Researcher: This site mixes charged side chains, small polar groups and an exposed tyrosine, so a binder must compete with water while finding surface to pack against. The target is the chitin-binding type-4 domain of AA10 family lytic polysaccharide monooxygenase C from Mycosarcoma maydis.

Target sequence: HGYVTFPASRAYMCKQGQAKNCGEIQYEPQSVEAPKGLPFARKGDGQLCSAGLGQFSQLDRQGPSAWPTTKASGVHSFSWTFTAQHATTDFKYFITKANWDSSKTSGLSASDLESDPFLTVSMNGKAPPRTMNHDLSKAMPSRSGYHVVYAVWTVDNTANAFYQCLDL

Starting minibinder, 77 residues: SGKTQEEHLELLKRLAQEGKLDEMREVFEEMRHLSPMDQIKVIGEALDYIFDNMSDKPAYDAVYEVLMAGIEEARRQ

Here is the predicted structure of the unmutated complex.
Amino acid sequence: HGYVTFPASRAYMCKQGQAKNCGEIQYEPQSVEAPKGLPFARKGDGQLCSAGLGQFSQLDRQGPSAWPTTKASGVHSFSWTFTAQHATTDFKYFITKANWDSSKTSGLSASDLESDPFLTVSMNGKAPPRTMNHDLSKAMPSRSGYHVVYAVWTVDNTANAFYQCLDL
Amino acid sequence: SGKTQEEHLELLKRLAQEGKLDEMREVFEEMRHLSPMDQIKVIGEALDYIFDNMSDKPAYDAVYEVLMAGIEEARRQ
Repeated sequence: HGYVTFPASRAYMCKQGQAKNCGEIQYEPQSVEAPKGLPFARKGDGQLCSAGLGQFSQLDRQGPSAWPTTKASGVHSFSWTFTAQHATTDFKYFITKANWDSSKTSGLSASDLESDPFLTVSMNGKAPPRTMNHDLSKAMPSRSGYHVVYAVWTVDNTANAFYQCLDL
Repeated sequence: SGKTQEEHLELLKRLAQEGKLDEMREVFEEMRHLSPMDQIKVIGEALDYIFDNMSDKPAYDAVYEVLMAGIEEARRQ
């Protein structure tokens, strides 16, 4: 279990009170856990940010003003907090296509994302520390306007992964 | 009436530090008069507490599993 604290994920914004109408995720931001395969190998259209979990459907709220954003120019690393430190295969980071419809109000879908991650951090079955940073400064594609990063933490010893949406 | 959210939270914090796992489960039973959302809120605050205040990993892990099971039970109501 864990969540991205910087850039603040939707789950973390809910925990911190930076976003409203969040439901249960505000009390358990670490809990966006679902079967492996998002964003592409498992159906998640309109529900990527909740990972298809109905109890966290508030995370799927979409629009150019639906969530506070972090200025991409100030983002040089991604920071995680882990409340449970699982044996880990990797972390993968996907970004919305340069020409995606940034004004859409339907939830984030696989077709909105670049098909390849811009960064993969391999852990080879090791557990992360309680907090971890990943340097993205050389890997992050240049983007203008509103974009979403989809972070995937893939657990090595279960069928599940953890999913986070980061609004930039 | 029964205990407030704050009274339940303070009791859970004390029982967590003392490792009294069965007594923590009894607090979950006592919290059933609260809405499922309020039960999850109290347990979530207890999770924040143990993350910041429990450094012994085996003790933390045992308490963590009890608290997470409490959230799952509250959600099923």

Modeller: Every structure and binding outcome here is predicted, not measured. The binder meets the target through its third and fourth helices.

Researcher: What about tyrosine in place of the binder's His8, off the interface, and methionine in place of Ile40, which lies against target Glu24 and Tyr27?

Modeller: No change is predicted, so the start remains the running best. Met40 keeps both contacts, and Tyr8 makes none.

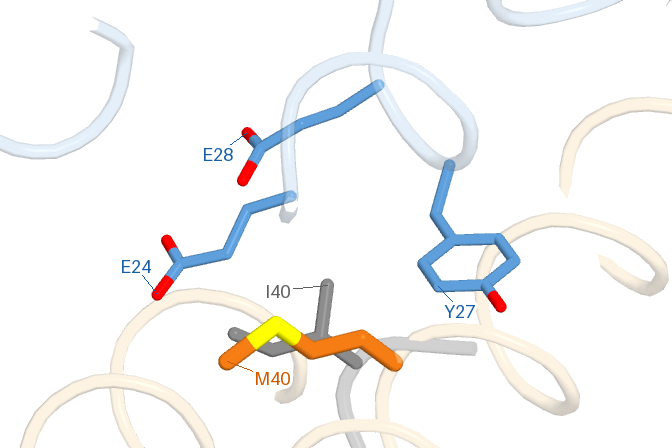
Methionine in place of Ile40 beside target Glu24, Tyr27 and Glu28, with the old side chain gray, the new orange and target residues blue. Each close-up shows one of several predicted models, with close polar atoms joined by dashes; the text goes by what most predictions agree on, which may be fewer bonds.

Researcher: Take asparagine in place of both Met37 and Tyr60, glutamate in place of Asp48, and glutamine in place of Tyr64. On the target, Met37 covers Gly23, Glu24 and Tyr27, Asp48 pairs with Lys15, and both tyrosines hydrogen-bond to Thr83.

Modeller: That is a large predicted loss. The mutant has no reliable placement, and no single swap can be blamed.

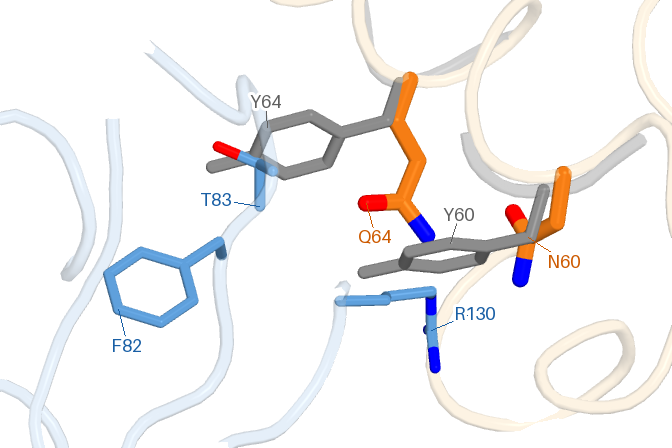
Glutamine in place of Tyr64 and asparagine in place of Tyr60 near target Phe82, Thr83 and Arg130, with the old binder overlaid on the new pose.

Researcher: And just histidine in place of Phe51, which rests on target Thr81, Thr83 and Arg130?

Modeller: It is expected to hurt badly. The binder shifts, and His51 meets target Pro35 instead. The original patch probably needs a nonpolar ring.

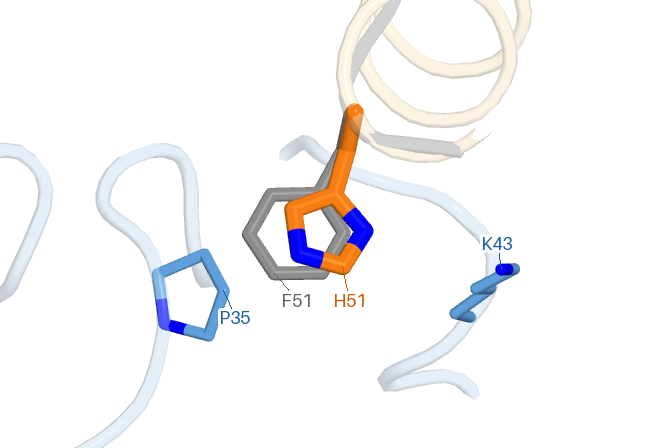
Histidine in place of Phe51 near target Pro35 and Lys43, old binder overlaid on the new pose.

Researcher: Consider tyrosine in place of Ile40, isoleucine in place of Leu47, which grazes target Gln30, and, off the interface, phenylalanine in place of His8 and alanine in place of Glu73.

Modeller: The prediction stays level, and none is kept. Tyr40 covers target Glu24 and Tyr27 as isoleucine does, suggesting room for various bulky side chains.

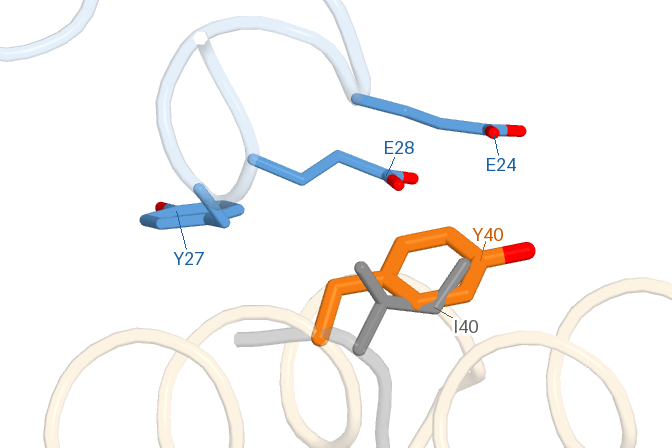
Tyrosine in place of Ile40 beside target Glu24, Tyr27 and Glu28.

Researcher: What of tyrosine in place of Phe51 and histidine in place of Tyr64, both touching target Thr83, with methionine in place of Ile40 and alanine in place of noncontacting Glu26?

Modeller: A large loss is predicted. Tyr51 no longer touches target Thr83, though His64 hydrogen-bonds to it. The added hydroxyl may suit this patch poorly, but that swap is not isolated.

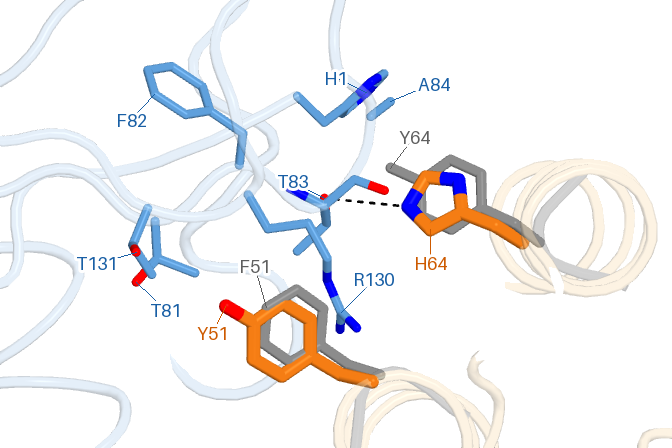
Tyrosine in place of Phe51 and histidine in place of Tyr64, with target residues including His1, Thr81, Thr83 and Arg130.

Researcher: Suppose we put aspartate in place of Glu23, glycine in place of Ala69, and alanine in place of both Glu73 and Arg76. None steadily touches the target.

Modeller: Predicted binding is essentially unchanged, and the start stands. The replacements form no lasting contacts either.

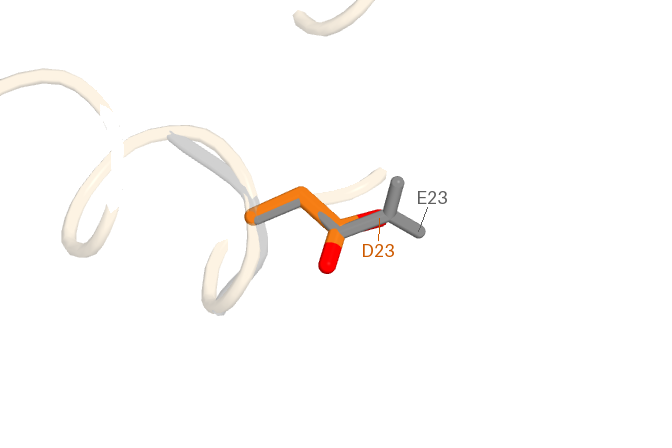
Aspartate in place of Glu23, with no target residue near enough to draw.

Researcher: This mutant has tyrosine in place of both Met37 and Ile71, aspartate in place of Lys41, and glutamate in place of Phe51. On the target, Met37 and Lys41 touch Tyr27, Ile71 touches Glu28, and Phe51 covers the threonines.

Modeller: Together they are expected to hurt greatly. No dependable pose emerges. Lost packing and added negative charge near the target's glutamates could both contribute.

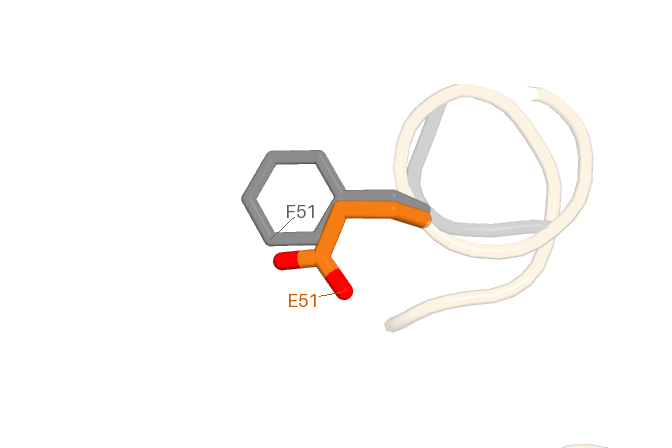
Glutamate in place of Phe51, old binder overlaid on the new pose, with no target residue near enough to draw.

Researcher: How about phenylalanine in place of Ile40, proline in place of Ala59, histidine in place of Tyr64, and glutamine in place of Met68? Ala59 is a noncontacting loop residue, Tyr64 touches target Thr83 and Ala84, and Met68 leans on target His1.

Modeller: This is a predicted gain and becomes the running best. Gln68 hydrogen-bonds to target His1, Gln30 and Ser31. His64 keeps the bond to target Thr83 and reaches His1, while Phe40 retains isoleucine's contacts. The backbone bond to target Arg130 passes from Phe51 to Ser55. Satisfying polar groups plausibly helps, though the swaps cannot be credited separately.

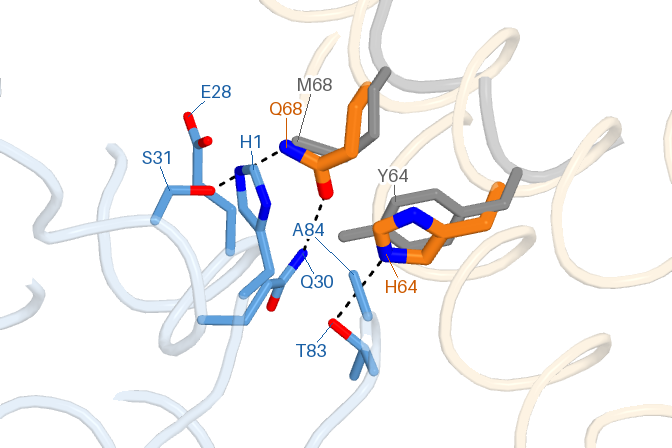
Histidine in place of Tyr64 and glutamine in place of Met68, with target residues including His1, Gln30, Ser31 and Thr83.

Researcher: In the loops, what about lysine in place of noncontacting Ser35 and proline in place of Ser55, which bonds to and rests against target Arg130?

Modeller: They come out neutral and are dropped. Pro55 keeps the backbone bond, which presumably needs no serine side chain.

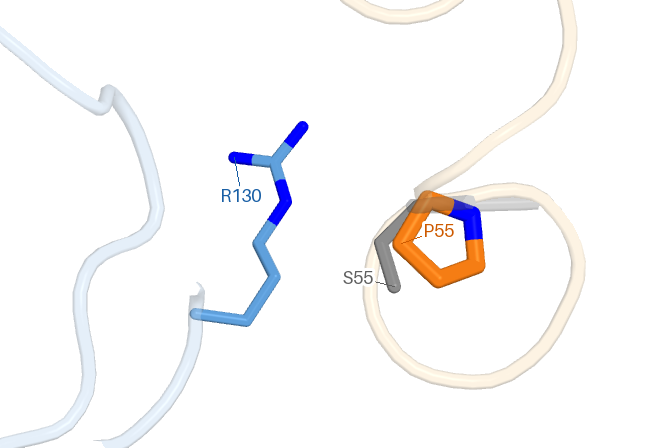
Proline in place of Ser55 beside target Arg130.

Researcher: Now histidine in place of Ile71, against target Glu28, and tyrosine in place of Arg75, which forms salt bridges with target Glu24 and Glu28?

Modeller: The predicted loss is large. Placement becomes uncertain, perhaps because those glutamates lose their positive partner, though His71 may contribute.

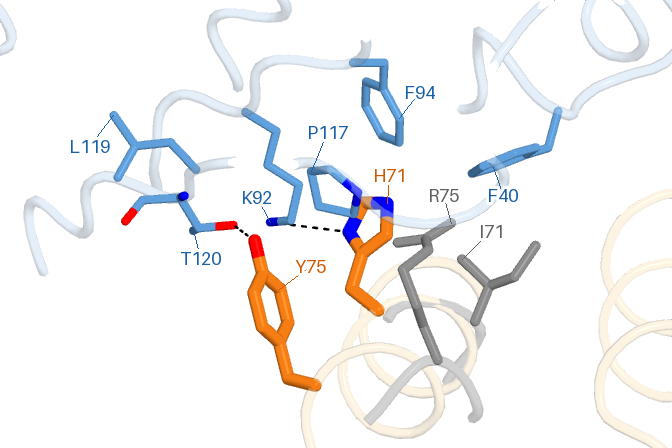
Tyrosine in place of Arg75 and histidine in place of Ile71, old binder overlaid on the new pose, with target residues including Phe40, Lys92 and Phe94.

Researcher: And histidine in place of Tyr60, which bonds to the backbone of target Thr83 and lies against Arg130?

Modeller: Neither gain nor loss is predicted, so Tyr60 stays. His60 hydrogen-bonds to target Arg130, possibly offsetting the lost contacts.

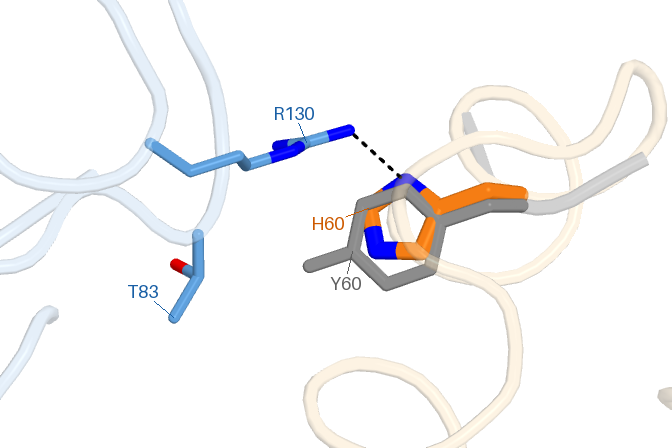
Histidine in place of Tyr60 beside target Thr83 and Arg130.

Researcher: What follows from lysine in place of Arg32, off the interface, and phenylalanine in place of Ile71, against target Glu28?

Modeller: The pair is expected to help, and both enter the running best. Phe71 spans target Tyr27 and Glu28. Its broader face is the likelier cause, since Lys32 makes no steady contact.

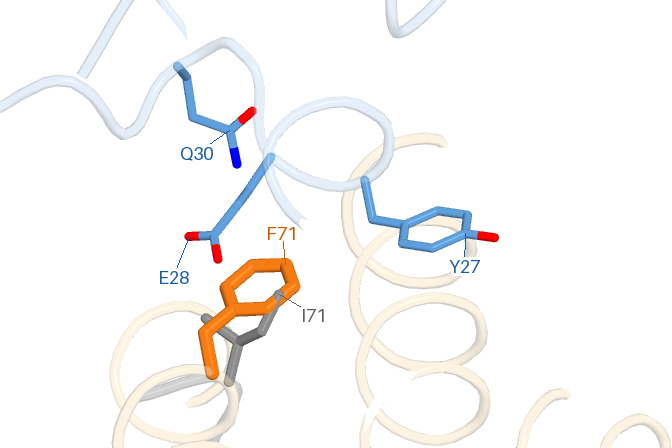
Phenylalanine in place of Ile71 beside target Tyr27, Glu28 and Gln30.

Researcher: Then lysine in place of that Phe71, with tyrosine in place of Asp61, which now forms a salt bridge with target Arg130?

Modeller: That brings a large predicted loss. Lys71 pairs with target Glu28 and bonds to Ser31 but leaves Tyr27, while Tyr61 trades the salt bridge for a hydrogen bond to target Gln85. The new polar contacts apparently cannot repay what is removed.

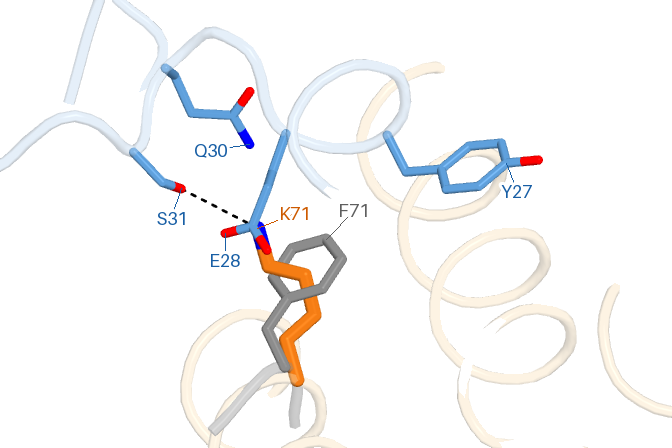
Lysine in place of Phe71 beside target Tyr27, Glu28, Gln30 and Ser31.

Researcher: What about only glutamate in place of Phe71, the ring over target Tyr27 and Glu28?

Modeller: It is expected to hurt severely. No convincing pose remains, probably because packing is lost and the carboxylate repels target Glu28.

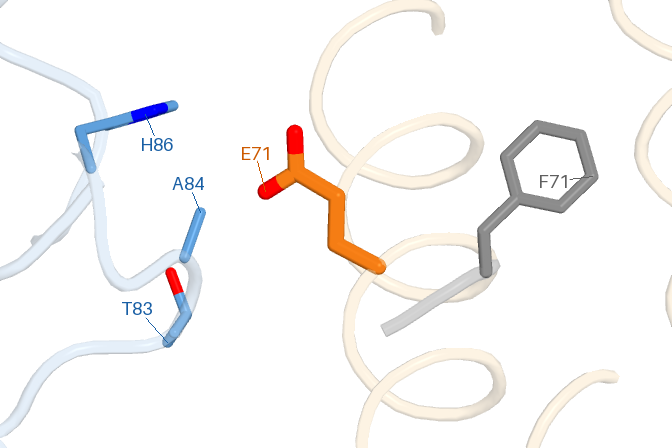
Glutamate in place of Phe71 near target Thr83, Ala84 and His86, old binder overlaid on the new pose.

Researcher: Take lysine in place of Phe40, isoleucine in place of Lys41, glutamine in place of His64, and leucine in place of Arg75. On the target, the first two touch Tyr27, His64 bonds to Thr83, and Arg75 bridges the glutamates.

Modeller: A large loss is predicted here. The binder finds no trustworthy position. Leucine cannot replace those salt bridges, but any of the swaps may share the blame.

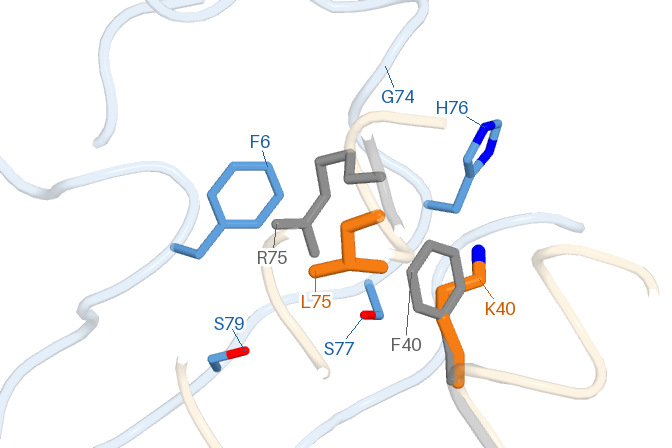
Leucine in place of Arg75 and lysine in place of Phe40, old binder overlaid on the new pose, with target residues including Phe6, His76 and Ser77.

Researcher: And isoleucine in place of Leu47 by itself, where the third helix brushes target Gln30?

Modeller: It gives a slight predicted gain and joins the running best. Ile47 still only grazes that residue, so the contacts do not explain it.

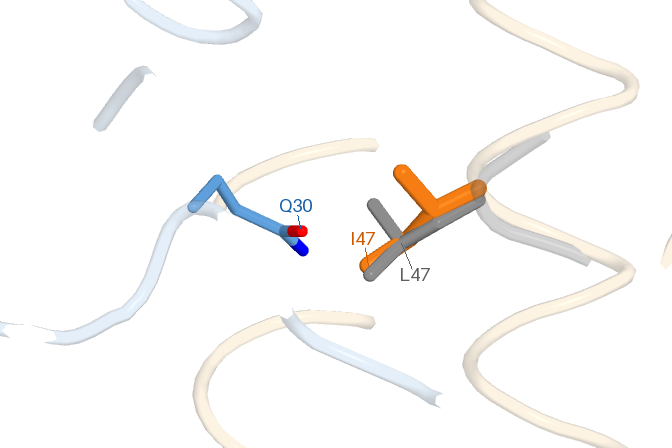
Isoleucine in place of Leu47 beside target Gln30.

Researcher: Consider glycine in place of Ser1 and alanine in place of Val66, both off the interface, with arginine in place of Phe51 and methionine in place of Gln68. Phe51 covers target Thr81, Thr83 and Arg130, and Gln68 bonds to target His1, Gln30 and Ser31.

Modeller: This mutant is expected to hurt considerably and is discarded. Its pose is unreliable. Arg51 may repel target Arg130, and methionine cannot reproduce glutamine's hydrogen bonds.

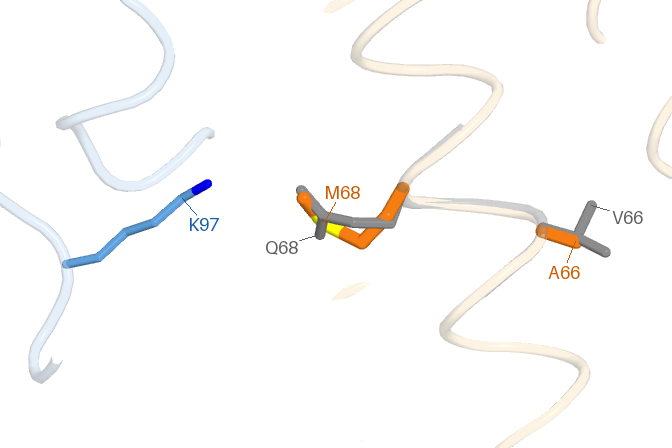
Methionine in place of Gln68 and alanine in place of Val66 near target Lys97, old binder overlaid on the new pose.

Researcher: Which design comes out best overall?

Modeller: The one carrying Lys32, Phe40, Ile47, Pro59, His64, Gln68 and Phe71. It shows a large predicted gain over the start, with a confidently modelled interface.

Its sequence: SGKTQEEHLELLKRLAQEGKLDEMREVFEEMKHLSPMDQFKVIGEAIDYIFDNMSDKPPYDAVHEVLQAGFEEARRQ

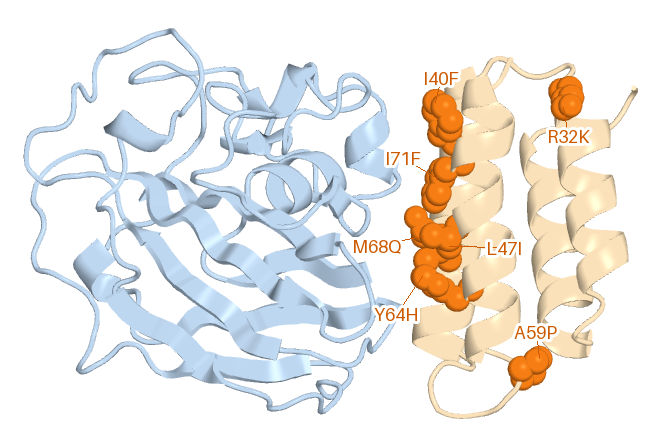
The final complex, with the target pale blue, the binder pale orange and side chains that differ from the start as orange spheres.

Researcher: So what does this target want from a binder?

Modeller: The predictions favor broad packing around target Glu24, Tyr27 and Glu28, supplied by binder Met37, Lys41, a bulky residue at 40 and phenylalanine at 71. They also favor Phe51 over target Thr81, Thr83 and Arg130. Hydrogen-bonding side chains suit binder positions 60, 64 and 68, facing target Thr83, His1, Gln30 and Ser31. Opposite charges complete the interface: Asp48 with target Lys15, Asp61 with target Arg130, and Arg75 with target Glu24 and Glu28.

The clearest things to avoid are histidine at binder position 51 and glutamate at 71, each a large predicted loss alone. Other polar residues at those positions, and removal of Arg75, also look unfavorable, though that evidence comes only from combined swaps.